Scientist: The target is a probable subtilase-type protease inhibitor, with this sequence: MLRRSAAISAATLLCLAGAAGTAEAGSTSLYAPSAVVLSVGKGTDSGAFTVLRAATLSCMPGPSGTHPAPKAACAELKAGFAGGGFEGLLASPNPDRACPQHFDPVTVTLDGVWEGTRTSWQYTFSNACVMGVTLNGGEAFAF

The starting binder is a nanobody, numbered sequentially along its chain: DVQLVESGGGLVQPGGSLRLSCAASESISSILIMAWYRQGPGEQRELVAVILLNGKTNYADSVKGRFTISRDNAKNMVYLLMSNLRPEDTAVYYCNRYDMGPWGQGTQVTVSS

The two are predicted to dock like this:
């Protein structure tokens, strides 16, 4: 009867403790990080520029940050990134969506690190209607 | 600001074709969106076609399938190939940066009925 009880207790607990300490400590910080600050403001990139709103976004590690929809924003940035910039966020504007042609400029900015590279990108729209049409319901600057 | 000079307009019969050219005074290699506009007699200027630096395009429904915008950044040129032209395509055509002016003199396209 003593043969059944002696084998179970201490070895099992030690195995669980050892297993818990292995690969999870190895979160790799060596992959290319992607973390940026996004802003929307009034003015142009060459003049006085007043930031109206900003959000932080970390996509690797992540998605996380103060952005209201980090998963969707990160997916959009990843899909829109090409050649060191985010021109892919500029959907081909639909010519049938008319905007007024007055000048009340709005600038969007992205600054930080993208896939391990220091990145600064911005684009100025002639007015808020043009921004809405050109970004075409995108998530990245929807905050 | 970039100066833009449009050319290639003229008189054409319905169903005909024209190729418009837009020469820029400065490099367009960093201009993210280039566009063609048109203005008919007594009408407001309307956007016709856009092309992004990455080559993506979009068109007004009225010209979709008939017009093709292109850009040659090395030559600082933007083009509009117009085919199957109709009388309602009669207008002064302008090339511009999508976002703002200044505007060139444009090039007249007349499609005779």
């Amino acid at each position: 009867m003593l043969r059944r009880s002696a084998a179970i207790s201490a070895a099992t607990l030690l195995c669980l403790a050892g297993a818990a300490g292995t690969a999870e400590a190895g979160s790799t910080s060596l992959y290319a990080p992607s973390a940026v600050v996004l802003s929307v403001g009034k003015g142009t990139d060459s003049g006085a520029f007043t930031v109206l709103r900003a959000a932080t976004l970390s996509c690797m590690p992540g998605p996380s940050g103060t952005h209201p929809a980090p998963k969707a924003a990160c997916a959009e940035l990843k899909a829109g990134f090409a050649g060191g910039g985010f021109e892919g966020l500029l959907a081909s504007p639909n010519p049938d969506r008319a905007c007024p042609q007055h000048f009340d400029p709005v600038t969007v900015t992205l600054d930080g690190v993208w896939e391990g590279t220091r990145t600064s990108w911005q684009y100025t729209f002639s007015n808020a209607c043009v921004m809405g049409v050109t970004l075409n319901g995108g998530e990245a600057f929807a905050f | 600001d970039v100066q833009l000079v449009e050319s290639g307009g003229g008189l054409v019969q319905p169903g005909g074709s024209l190729r418009l050219s837009c020469a820029a005074s400065e490099s367009i290699s960093s201009i993210l969106i280039m566009a063609w506009y048109r203005q008919g007699p007594g009408e407001q200027r309307e956007l016709v076609a856009v092309i992004l630096l990455n080559g993506k395009t979009n068109y007004a429904d009225s010209v979709k399938g008939r017009f093709t915008i292109s850009r040659d950044n090395a030559k600082n040129m933007v083009y509009l190939l117009m085919s199957n032209l109709r009388p309602e395509d009669t207008a002064v055509y302008y090339c511009n940066r999508y976002d703002m002016g200044p505007w060139g003199q444009g090039t007249q396209v007349t499609v005779s009925s």

Colleague: All the structures and binding changes here are computed predictions, not measurements.

Scientist: Does the binder's Y98A mutant show enhanced affinity over the starting design?

Colleague: No, predicted affinity is greatly diminished. Y98, in CDR3, rests against the target's loop residue P93 and helix residue V130. Alanine removes the ring that spans them, probably leaving a gap, and no reliable binding arrangement emerges. The start remains the working design.

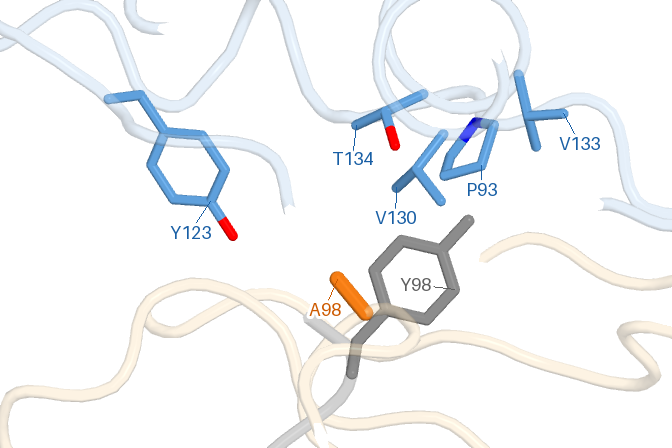
Y98A, with the old side chain in gray, the new one in orange, and target P93, Y123, V130, V133 and T134 in blue. The close-ups each come from a single predicted structure, whose polar contacts are dashed; some don't hold up in repeat predictions, and the text doesn't count them.

Scientist: After I33G, does the nanobody bind more or less avidly?

Colleague: Less avidly, the prediction suggests. I33, in CDR1, lies against target P93, whereas glycine makes no stable contact. New contacts appear in CDR2, including hydrogen bonds from V50 to target S92 and N54 to target E87, but they apparently cannot replace the nonpolar cover on the proline.

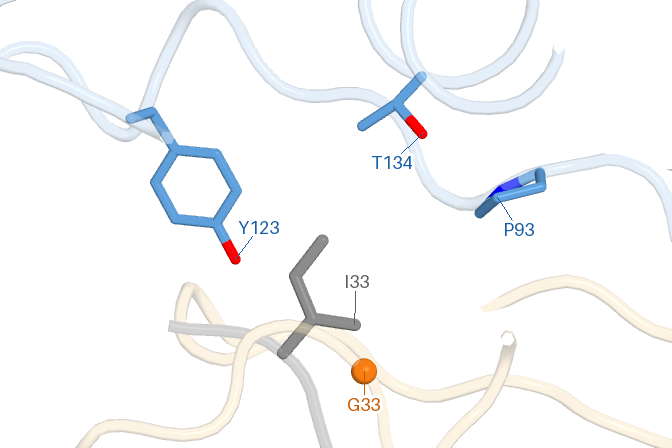
I33G, shown with target P93, Y123 and T134.

Scientist: Would Y98G be preferred over the working design for engaging the target?

Colleague: No, the working design is predicted to bind far better. Glycine offers no side chain to target P93 and V130, and may also loosen CDR3. As with alanine, the binder cannot be placed with confidence.

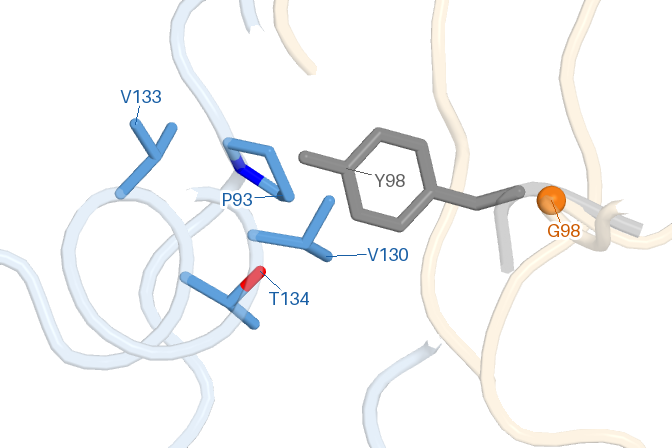
Y98G, superimposed on the earlier design's pose, with target P93, V130, V133 and T134.

Scientist: Does N58M enhance affinity?

Colleague: No, computed affinity falls sharply. N58, in CDR2, hydrogen-bonds to the backbone of target S92 and P93 and also touches P95. Methionine has no amide to match those polar backbone groups, which may be why the mutant yields no dependable complex.

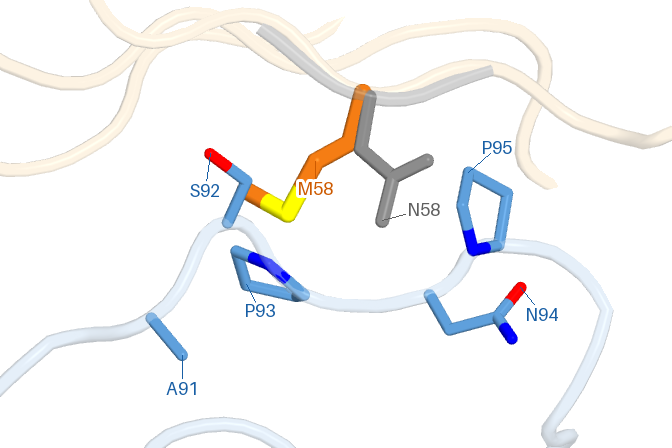
N58M, overlaid on the earlier design's pose, beside target residues A91 through P95.

Scientist: With L52Y, is binding more or less avid?

Colleague: Much less avid, according to the prediction. L52, in CDR2, sits against target S92, and with tyrosine the binding arrangement becomes uncertain. A large, rigid ring may not fit so close to this loop.

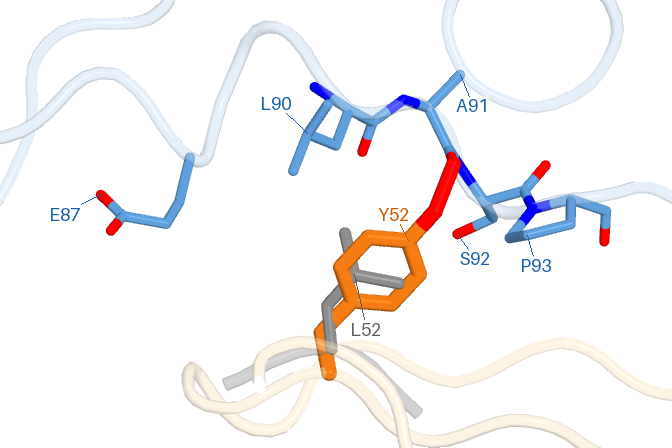
L52Y, with target E87 and L90 through P93.

Scientist: Would V50I be preferred for engaging the target?

Colleague: No, the working design is expected to bind much better. V50, in CDR2, meets target P93. Isoleucine is similarly nonpolar and only one carbon larger, yet it gives no convincing complex, suggesting little spare room beside the proline.

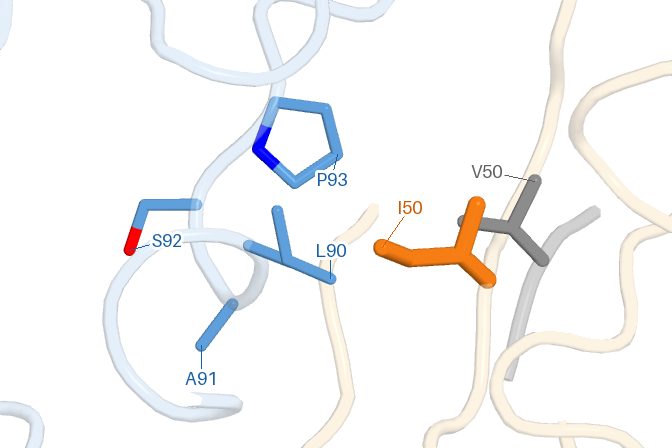
V50I, next to target L90, A91, S92 and P93.

Scientist: Does L52F show enhanced affinity?

Colleague: No, modelled affinity is severely diminished. Leucine's contact with target S92 again gives way to an uncertain placement. Phenylalanine lacks tyrosine's hydroxyl, so the ring's bulk or shape is the likelier problem in both mutants.

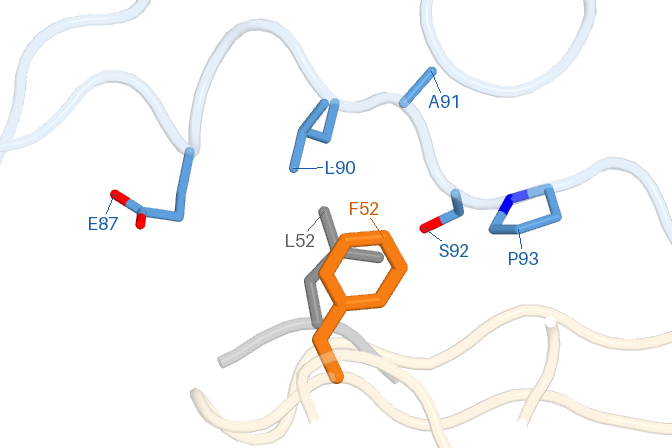
L52F, with target E87, L90, A91, S92 and P93.

Scientist: After Y98F, does the nanobody bind more or less avidly?

Colleague: Far less avidly, the prediction indicates. Phenylalanine keeps the ring that tyrosine lays against target P93 and V130, yet no credible complex forms. Only the hydroxyl is missing, so it appears to matter, although the starting design's contacts do not show why.

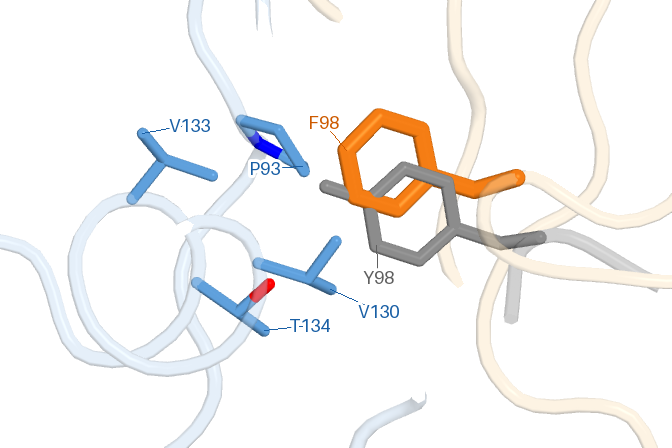
Y98F, with target P93, V130, V133 and T134.

Scientist: Would L52V+T57P be preferred for engaging the target?

Colleague: Yes, it is predicted to bind better, and it becomes the working design. Where L52 leans on target S92, V52 forms a backbone hydrogen bond to it, and binder K56 gains one too. Position 57, also in CDR2, only grazes that serine before and after. A smaller side chain may let the backbone approach, and proline may steady it, but neither substitution can be credited alone.

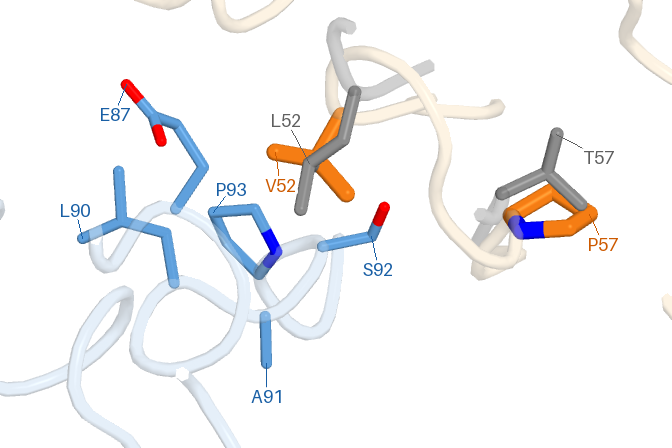
L52V+T57P, alongside target E87 and L90 through P93.

Scientist: Does adding V50M enhance affinity?

Colleague: No, predicted affinity is far lower. V50 now nestles against target S92, P93 and P95, while methionine leaves no trustworthy arrangement. Both a branched and a flexible larger residue fare poorly, which points to a size limit.

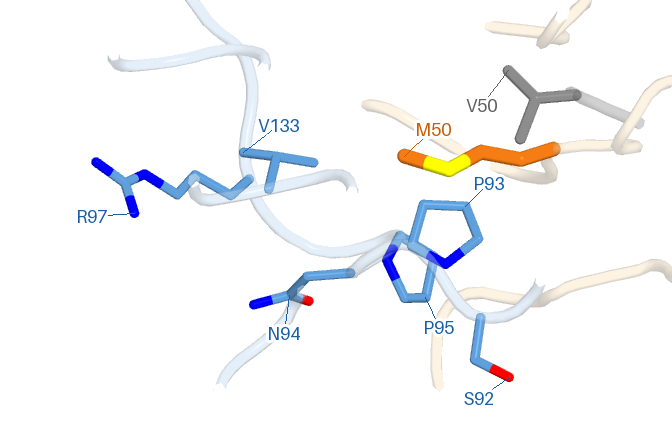
V50M, with target S92 through P95, R97 and V133.

Scientist: After M100G, is the target bound more or less avidly?

Colleague: More avidly in the prediction, and the substitution is kept. M100, in CDR3, only brushes target F103, and glycine only brushes target Q101. Elsewhere, binder N54 gains a hydrogen bond to the backbone of target L90, while binder K56 loses its bond to target S92. These contacts do not clearly explain the gain; shedding a little-used side chain may let CDR3 settle better.

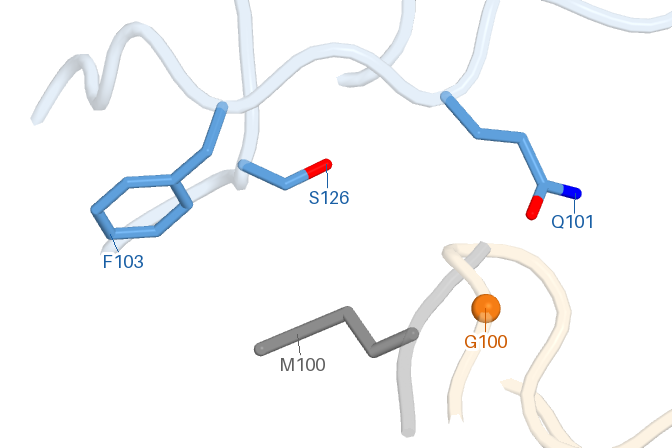
M100G, shown with target Q101, F103 and S126.

Scientist: Would Y98Q be preferred over the working design?

Colleague: No, it is computed to bind far worse, with no well-defined complex. In the working design, Y98 contacts target P93, C99 and V130. Its hydroxyl bonds to the backbone of target C99, and its own backbone bonds to target Q101. Glutamine can form hydrogen bonds, but presumably lacks the necessary reach and flat surface.

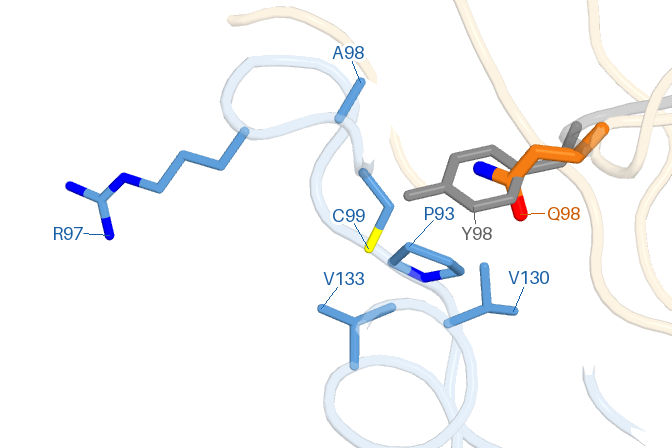
Y98Q, placed on the earlier design's pose, among target P93, R97, A98, C99, V130 and V133.

Scientist: Does N58Y show enhanced affinity?

Colleague: No, computed affinity drops steeply. N58 still holds the backbone of target S92 and P93, while the tyrosine mutant has no reliable placement. Together with methionine, this suggests a need for a short polar side chain that extra surface cannot meet.

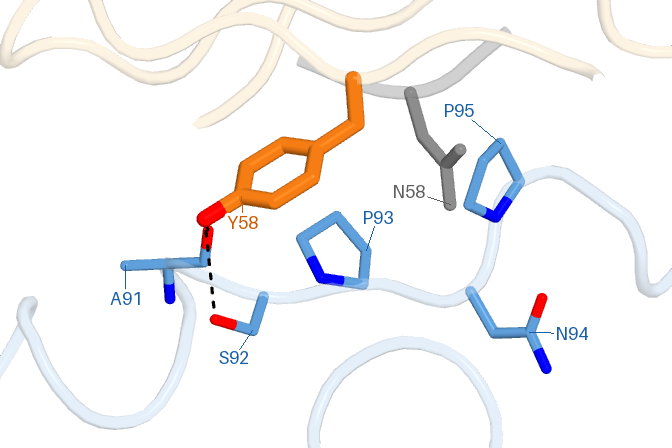
N58Y, beside the target loop from A91 to P95.

Scientist: With L53K, does the nanobody bind more or less avidly?

Colleague: Apparently neither; predicted binding is about the same, so leucine stays. This CDR2 position trades leucine's contact with target E87 for lysine's with target Y123. One might expect lysine to pair with the glutamate, but no salt bridge appears.

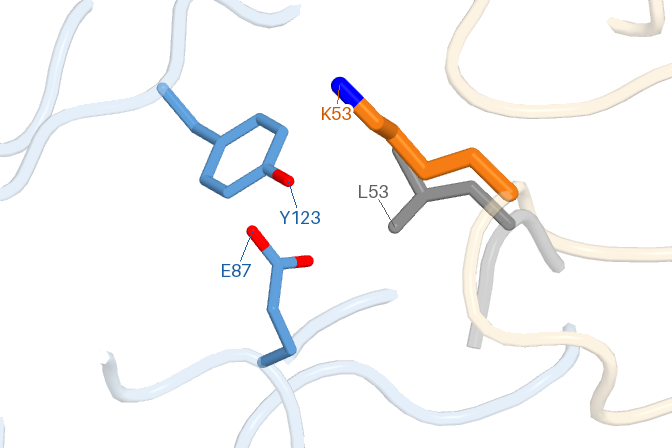
L53K, with target E87 and Y123.

Scientist: Would D99E be preferred for engaging the target?

Colleague: Yes, it is expected to bind better, so E99 joins the working design. In CDR3, D99 simply touches target S126. Glutamate hydrogen-bonds to both that serine's side chain and its backbone, and also reaches target V130, while binder Y98 gains contact with target A98. The charge is unchanged, so the extra carbon probably brings the carboxylate within bonding distance.

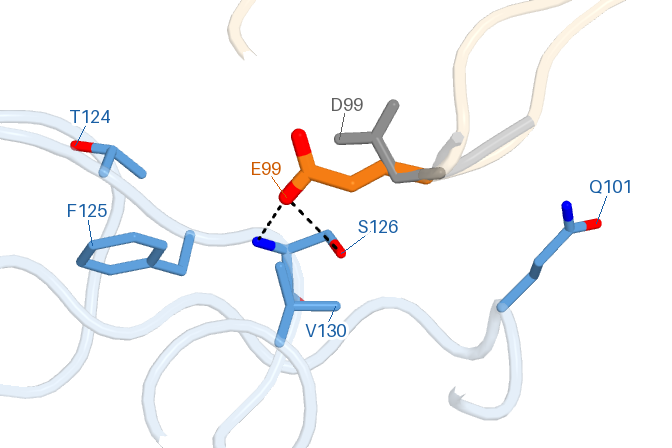
D99E, with target Q101, T124, F125, S126 and V130.

Scientist: Does L32I+K56S enhance affinity over the working design?

Colleague: No, predicted affinity is much diminished. L32, in CDR1, fits against target L90, Y123, F125 and T134, a largely nonpolar patch; isoleucine keeps only the first two. K56, in CDR2, bonds to the backbone of target G88 and L90, whereas the shorter serine bonds to target S92. Binder Y37 also loses its bond to target Q101, and binder Y98 its packing against target A98 and C99. Altered branching, reduced reach or both could be responsible.

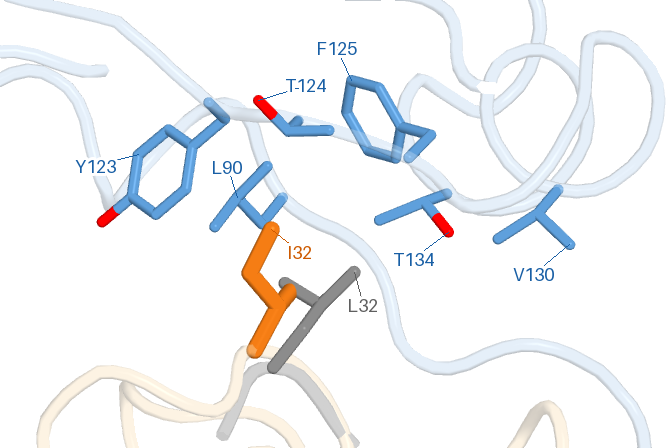
L32I from the double mutant, with target L90, Y123, F125, V130 and T134.

Scientist: After I31W, is binding more or less avid?

Colleague: Less avid, the prediction says. Either residue at this CDR1 position only skims target Y123, so the large ring adds little. Meanwhile, binder E99 loses its hydrogen bonds to target S126. The cost seems indirect, and the local contacts do not show how it arises.

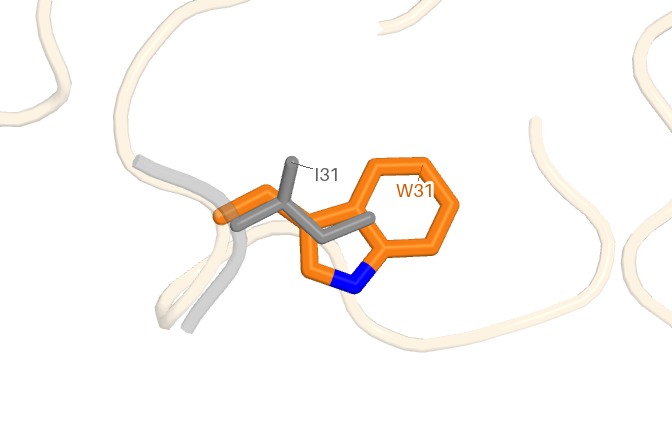
I31W, with no target residue near enough to be drawn.

Scientist: Would V52L+E99D be preferred?

Colleague: No, the working design has much better predicted binding. Both substitutions restore starting residues. Aspartate loses the hydrogen bonds to target S126 and the contact with target V130, while position 52 shifts from target L90 and S92 to A91 and S92. Binder K56 regains its bond to target S92, but binder L32 parts from target F125, and binder L53 from target E87 and Y123. This agrees with the benefit of D99E alone, though leucine's share is not isolated.

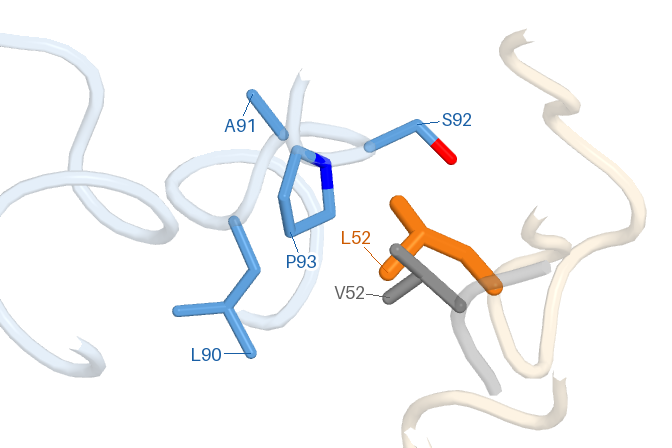
V52L from the double mutant, beside target L90 through P93.

Scientist: Which design is best overall?

Colleague: The one carrying L52V+T57P+D99E+M100G, which has a confidently modelled interface and is predicted to bind far better than the start.

Its sequence is: DVQLVESGGGLVQPGGSLRLSCAASESISSILIMAWYRQGPGEQRELVAVIVLNGKPNYADSVKGRFTISRDNAKNMVYLLMSNLRPEDTAVYYCNRYEGGPWGQGTQVTVSS

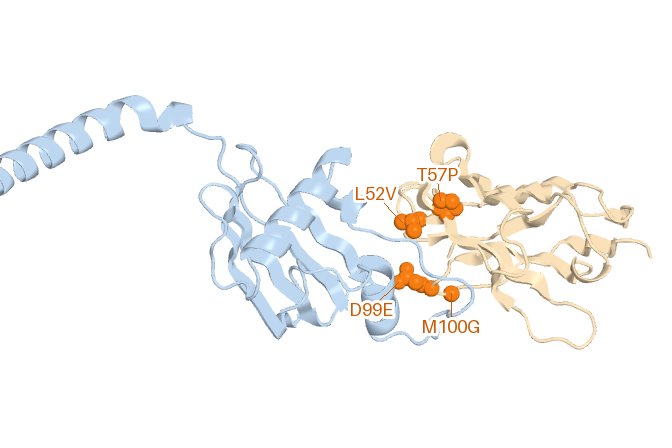
The final complex, with the target in pale blue, the binder in pale orange and side chains that differ from the start as orange spheres.

Scientist: What does this target want from a binder?

Colleague: The predictions favor a close fit around the target loop from L90 to P95. Binder I33, V50 and Y98 cover target P93, while the short amide of binder N58 bonds to the loop's backbone, supported nearby by binder N54 and K56. Position 98 favors tyrosine, apparently for both ring and hydroxyl. Leucine at 32 suits the patch around target Y123 and F125, and glutamate at 99 has the length to bond with target S126. Glycine is favored over methionine at 100, and valine at 52 with proline at 57 is favored as a pair.

They argue against enlarging V50, putting aromatic rings at 52 or tryptophan at 31, stripping the side chain from I33, replacing N58 or Y98, and combining L32I with K56S. Even conservative substitutions deserve care, since one added carbon improves predicted binding at 99 and greatly weakens it at 50.